A nanobody against a Streptomyces EIIB protein

The target is the N-acetylglucosamine-specific EIIB component of the PTS system from Streptomyces coelicolor. All structures and binding changes described here come from computational prediction, and none from laboratory measurement.

Target sequence: MASKAEKIVAGLGGIDNIDEIEGCITRLRTEVNDPALVNEAALKAAGAHGVVKMGTAIQVVIGTDADPIAAEIEDMM

Starting nanobody: EVQLVESGGRLVRTGGSLRLSCAASGFTSSPDSTGWFRQAPGKEREVVAAISDWRGRTWHADFVKGRFTISRDNAKNTVYLQMNSLKPEDTAVYYCAAVGFERLGGEETATTYWGQGTQVTVSS

Predicted structure:
């Protein structure tokens, strides 16, 4: 069973698509390599309350577990 | 009050160049990202280029790669779009947009701010 962090990574296009990630209060700030690989519906299914895309900058609003999720994803990188 | 003011749109010939400016004011801090969008009559608004405030990373849509360049002057809070080798299909209203996050009651809300737009017309 995939964790919330693993589901978010898949929605961002896989771990190799994530260039940088940081938790910021209730959101994940990310830079991705190819924004076409980002699947907003998958991110929302993973628990995102909102997804904001502007070029390679992808922000995922997920709630108060943003920092631990960012840490889990950073450990995968 | 957050304001984005585009400028620089005008009539130019095919093959010409133009630089658009987006001046930002009213943000309590720099926006997380700023982008240029365009909308031609009868079409949906589409993203052209973006620049991330977080790492300064730029991105350009495939249909403008090699021709358009986004850049930022942090001292002036201004984002530019340099448009070269213009084609008639580049004719559109160009908007800048910026994303800000505001915290209300411990919850963050993303707000996208839009400028009024500047008309770019590319003639044969």
């Amino acid at each position: 069973m995939a964790s919330k962090a693993e589901k978010i990574v898949a929605g961002l296009g896989g771990i190799d698509n994530i260039d940088e990630i940081e938790g910021c209060i209730t959101r994940l700030r990310t830079e991705v390599n190819d924004p076409a690989l980002v699947n907003e519906a998958a991110l929302k299914a993973a628990g995102a309350h909102g997804v904001v895309k502007m070029g390679t900058a992808i922000q995922v609003v997920i709630g108060t577990d943003a920092d631990p999720i960012a840490a889990e994803i950073e450990d995968m990188m | 009050e957050v304001q984005l003011v585009e400028s620089g749109g005008r009539l130019v010939r095919t093959g010409g160049s133009l630089r658009l400016s987006c001046a930002a004011s009213g943000f309590t801090s720099s926006p997380d990202s700023t982008g240029w969008f365009r909308q031609a009559p009868g079409k949906e608004r589409e993203v052209v280029a973006a620049i991330s405030d977080w790492r300064g990373r730029t991105w350009h849509a495939d249909f403008v790669k090699g021709r358009f360049t986004i850049s930022r002057d942090n001292a002036k809070n201004t984002v530019y779009l340099q448009m070269n080798s213009l084609k008639p299909e580049d004719t559109a209203v160009y908007y800048c947009a910026a994303v800000g996050f505001e915290r209300l009651g411990g919850e963050e809300t993303a707000t996208t701010y839009w400028g009024q737009g500047t008309q770019v017309t590319v003639s044969s």

Residues are numbered sequentially along each chain, without an antibody numbering scheme. In the starting design, the binder's S33, F37 and A50 gather around target M54. In CDR2, W54 lies across target strand residues E20 to E22, R29 and T30, while R55 and R57 form salt bridges with target E20 and D19, and W59 covers target G55 and T56. Two binder acids, D32 in CDR1 and E108 in CDR3, pair with target R27. CDR3 also rests V99 on target V52, F101 on target R27 and Q59, and R103 on target I25.

1. The first trial changes D to E at position 32 and E to T at position 107, and predicted binding stays about the same. The longer E32 keeps the salt bridge to target R27 and the hydrogen bond to Q59, and adds a bridge to target R29. T107 grazes target T26 and V61, where the glutamate has no stable contact. The additions bring no evident benefit, so the starting design remains the current lead.

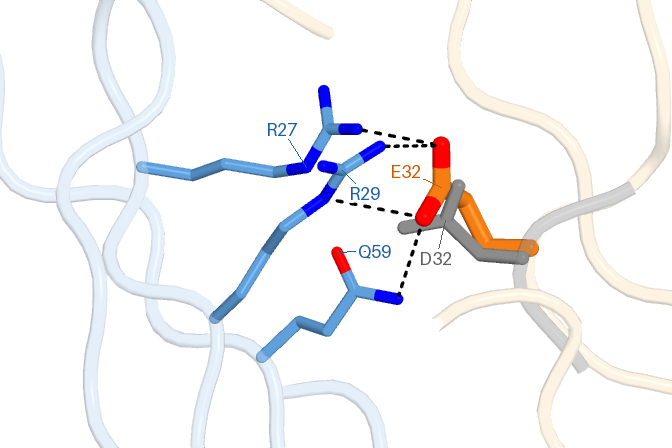
D to E at position 32 beside target R27, R29 and Q59, with the old side chain gray, the new one orange and target residues blue. Here and below, any dashes link polar atoms that lie close in one sampled model; the description keeps to bonds found in a majority of the models.

2. Mutating S to E at position 30, T to M at position 34, T to I at position 58 and R to L at position 103 has little effect on predicted binding. Positions 30 and 58 stay off the target, position 34 only brushes target M54, and L103 lies against target I25 as the arginine does. Binder R57 gains a salt bridge to target E31, but the interface is otherwise similar, and the mutations are dropped.

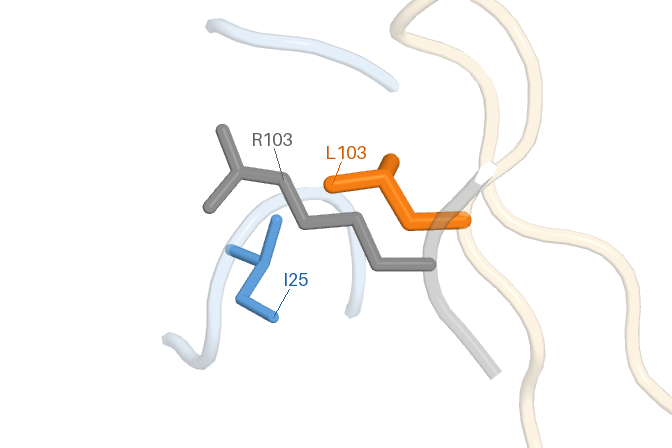
R to L at position 103, with target I25.

3. Together, D to E at position 32, F to T at position 101 and E to I at position 108 are predicted to diminish binding. No reliable pose emerges, so the new contacts cannot be read. Since E32 is tolerated in trial 1, the likelier causes are the loss of the F101 ring from target R27 and Q59, or of the E108 carboxylate from target T26 and R27. The current lead stands.

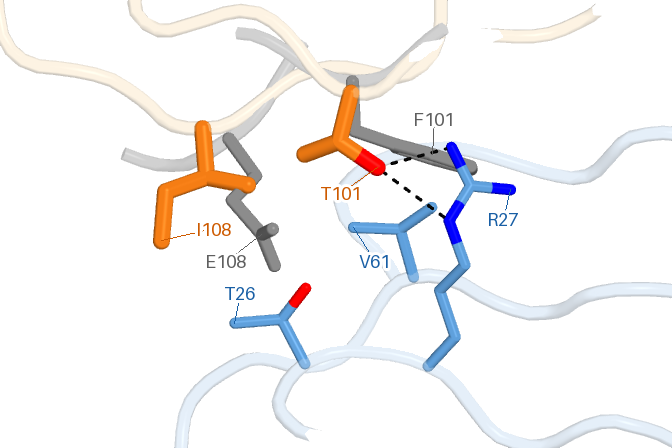
E to I at position 108 and F to T at position 101 near target T26, R27 and V61, with the old binder overlaid on the new pose.

4. With E to T at position 107 and E to D at position 108, predicted binding is essentially unchanged. The shorter D108 still hydrogen-bonds to target T26 and pairs with R27, which suggests that either acid can serve here. Neither mutation is kept.

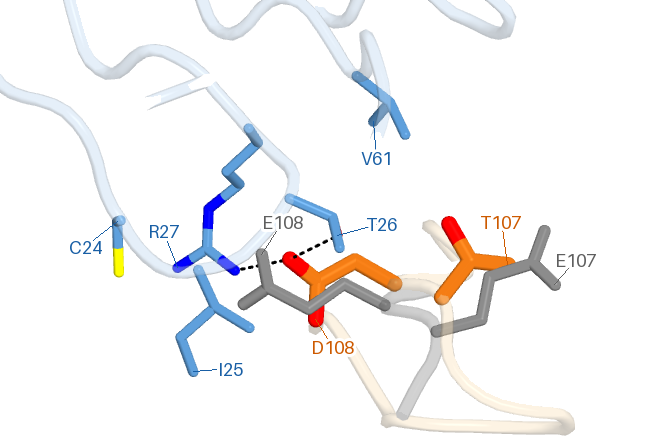
E to D at position 108 and E to T at position 107, with target C24 to R27 and V61.

5. Combining D to E at position 32, E to T at position 107 and E to D at position 108 also leaves predicted binding level. E32 again reaches both target R27 and R29, though without the hydrogen bond to Q59, and D108 holds target T26 and R27. These conservative acid swaps seem largely to preserve the existing pairing, and the starting design stays in place.

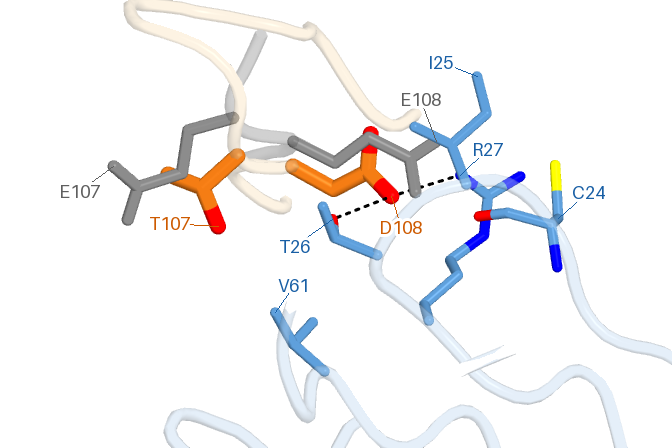
Target C24 to R27 and V61 around E to D at position 108 and E to T at position 107.

6. This trial introduces S to I at position 33, T to M at position 34, E to T at position 107 and A to P at position 110, a set predicted to boost binding. Where serine meets only target M54, I33 also reaches A57 and Q59. P110 settles against target V52, which alanine scarcely reaches, while M34 and T107 make only glancing contacts. Fuller nonpolar coverage of the target's strands is a plausible reason, although no mutation is isolated. All four pass into the current lead.

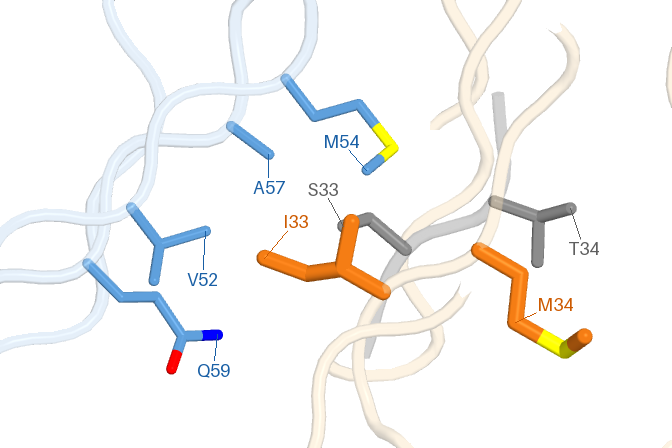
S to I at position 33 and T to M at position 34, with target V52, M54, A57 and Q59.

7. Changing I to V at position 33, G to I at position 35 and A to L at position 50 is predicted to diminish binding sharply. The complex can no longer be placed with confidence. All three positions adjoin target M54 in the current lead, so added bulk at 35 and 50 may crowd the space that receives the methionine. The set is discarded.

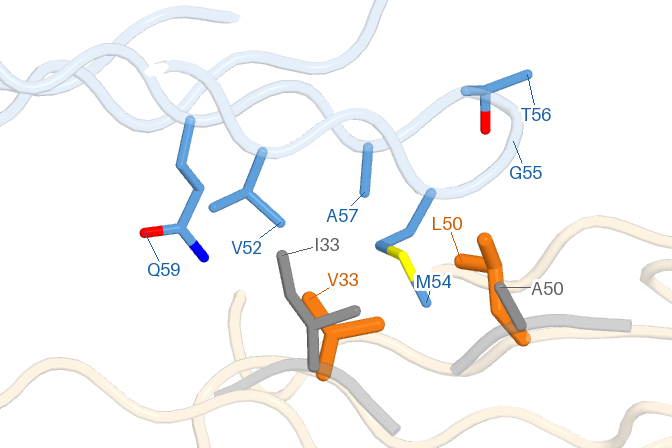
I to V at position 33 and A to L at position 50, with target V52, M54 to A57 and Q59.

8. Pairing A to W at position 50 with W to G at position 59 makes no appreciable difference to predicted binding. W50 keeps the contact with target M54 and takes over target G55 and T56, which G59 no longer reaches. One tryptophan appears to stand in for the other, so position 50 can accept bulk, at least when its neighbor shrinks. The pair is not carried forward.

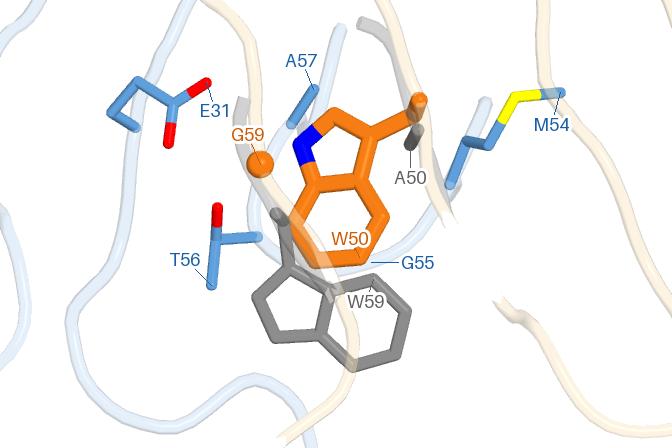
A to W at position 50 and W to G at position 59, with target E31 and M54 to A57.

9. On its own, E to D at position 108 is predicted to diminish binding. D108 keeps polar links to target T26 and R27 and meets V61, but gives up the glutamate's packing against target I25 and R27. Binder D32 also loses its salt bridge to target R27. Because the swap is tolerated in trials 4 and 5, its cost probably depends on the surrounding residues. The current lead is unchanged.

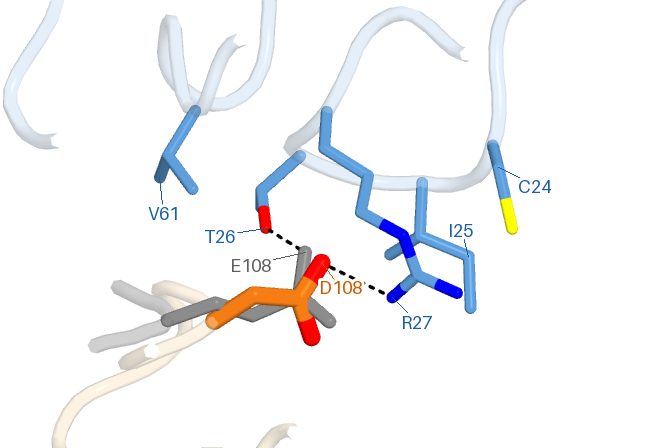
E to D at position 108, with target C24 to R27 and V61.

10. Made together, D to E at position 32, D to Y at position 53 and E to D at position 108 are predicted to boost binding. E32 bridges target R27 and R29 and adds a hydrogen bond to Q59, although binder I33 slips off Q59. D108 holds target T26 and R27 and lies against V61. The longer acid at 32 may compensate for the shorter one at 108, but that pair gives no gain in trial 5, and Y53 could contribute despite having no lasting contact. All three mutations are kept.

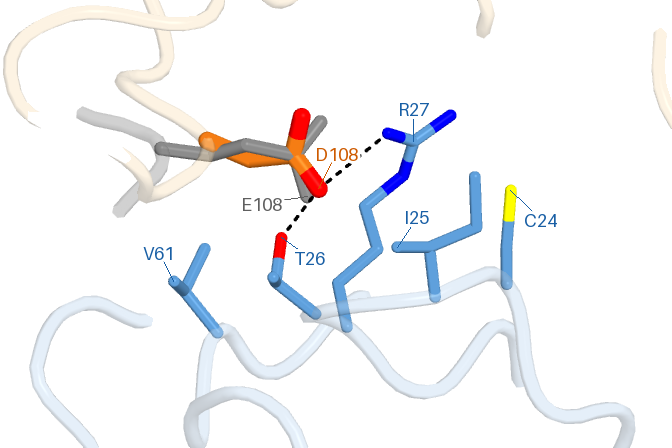
Target C24 to R27 and V61 beside E to D at position 108.

11. The mutations P to I at position 31 and E to S at position 102 are predicted to boost binding, and both join the current lead. Neither position holds a contact with the target before or after, so the contacts do not explain the gain. Altered loop shape or the removal of a negative charge near an acidic target might play a part.

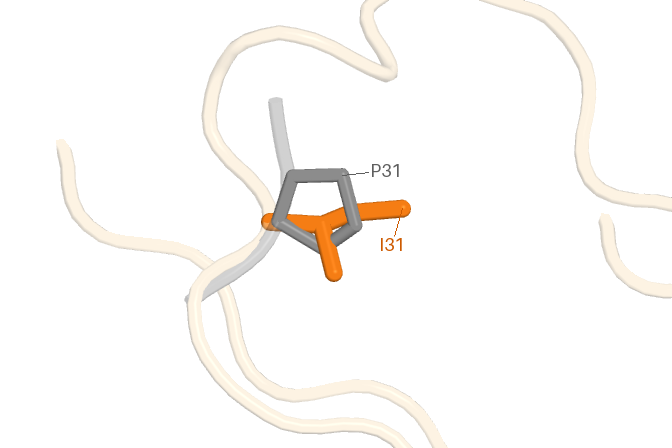
P to I at position 31, with no target residue near enough to draw.

12. A single mutation, R to L at position 103, is predicted to boost binding slightly and is retained. Both side chains lean on target I25, and binder D108 gains a hydrogen bond to the backbone of target T26. Leucine may better suit a nonpolar partner near the positive target R27, though the same mutation shows no benefit within the set in trial 2.

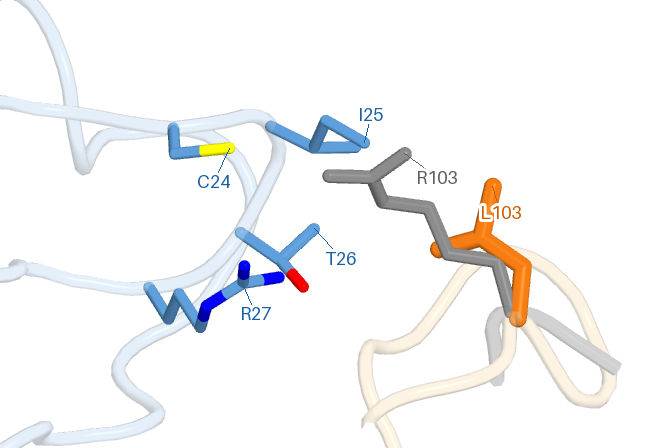
R to L at position 103, with target C24, I25, T26 and R27.

13. In CDR1, I to P at position 31, E to D at position 32, I to L at position 33 and M to T at position 34 are predicted to diminish binding greatly. Local contacts change little: D32 still bridges target R27 and R29, and L33 still meets target M54 and A57. The losses appear in CDR2, where binder W54 parts from target I21 and E31 and loses its hydrogen bond to E22. CDR1 may therefore help to position W54, but no one mutation can be blamed. None is kept.

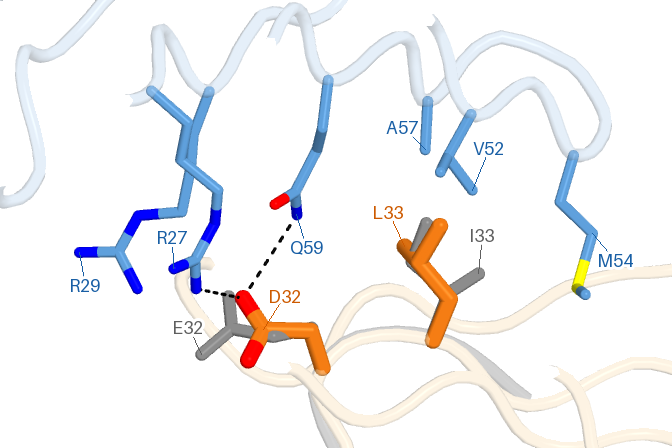
E to D at position 32 and I to L at position 33, with target R27, R29, V52, M54, A57 and Q59.

14. After L to I at position 104 and T to N at position 111, predicted binding holds steady. Neither position engages the target in either form, which fits the neutral result, and the current lead stays as it is.

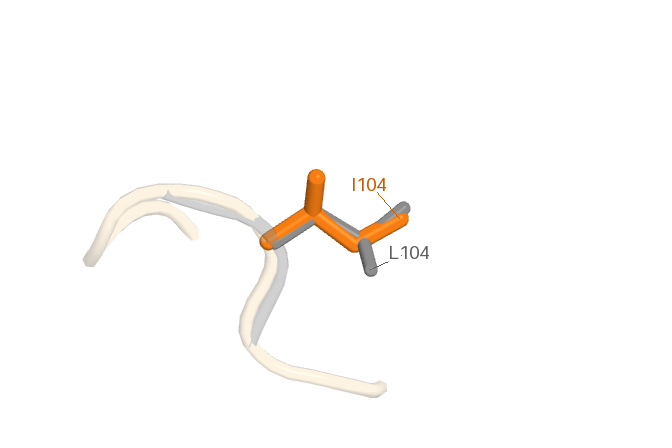
L to I at position 104, with no target residue close enough to show.

15. Mutating E to N at position 32 is predicted to diminish binding. The neutral N32 hydrogen-bonds to target R27 and Q59 but cannot form the salt bridges to R27 and R29, and binder D108 loses touch with target V61. Since both D and E can make those bridges, the missing charge is the likely cause. E32 stays.

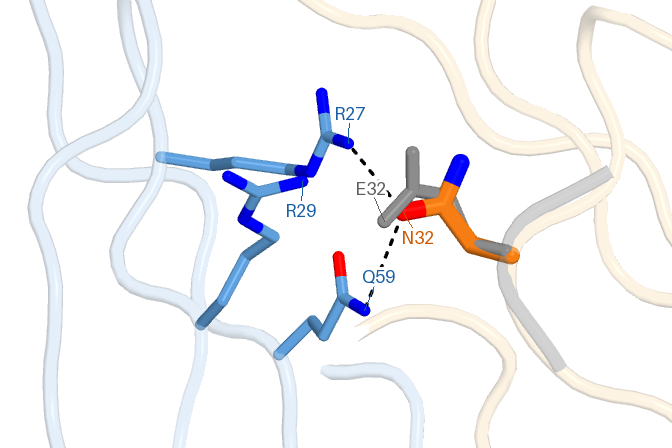
E to N at position 32, with target R27, R29 and Q59.

The best design overall is the one from trial 12, which has a confidently modelled interface and is predicted to bind far better than the start. It carries I31, E32, I33, M34, Y53, S102, L103, T107, D108 and P110.

Final nanobody: EVQLVESGGRLVRTGGSLRLSCAASGFTSSIEIMGWFRQAPGKEREVVAAISYWRGRTWHADFVKGRFTISRDNAKNTVYLQMNSLKPEDTAVYYCAAVGFSLLGGTDTPTTYWGQGTQVTVSS

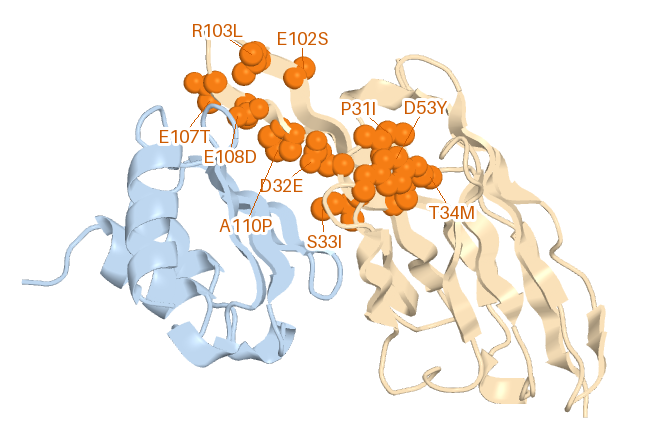
The whole final complex, with the target pale blue, the binder pale orange and side chains that differ from the start as orange spheres.

The predictions favor a binder that matches this target's charged patches and covers the nonpolar surface beside them. Target R27 and R29 call for an acid at binder position 32, and target T26 and R27 for another at 108, with E32 and D108 paired in the best design. The target's acidic D19, E20 and E22 are met by binder R55 and R57, with W54 lying across the strands. Nonpolar binder side chains cover the rest: I33, F37 and A50 around target M54, a tryptophan over target G55 and T56, V99, F101 and P110 on target V52, and L103 on target I25.

The predictions disfavor neutralizing position 32, removing the ring at 101 together with the acid at 108, and enlarging 35 and 50 together while W59 remains. They also counsel care in shortening the acid at 108 alone or reworking positions 31 to 34 at once, since a mutation can keep its main contacts and still disturb those of a neighboring loop.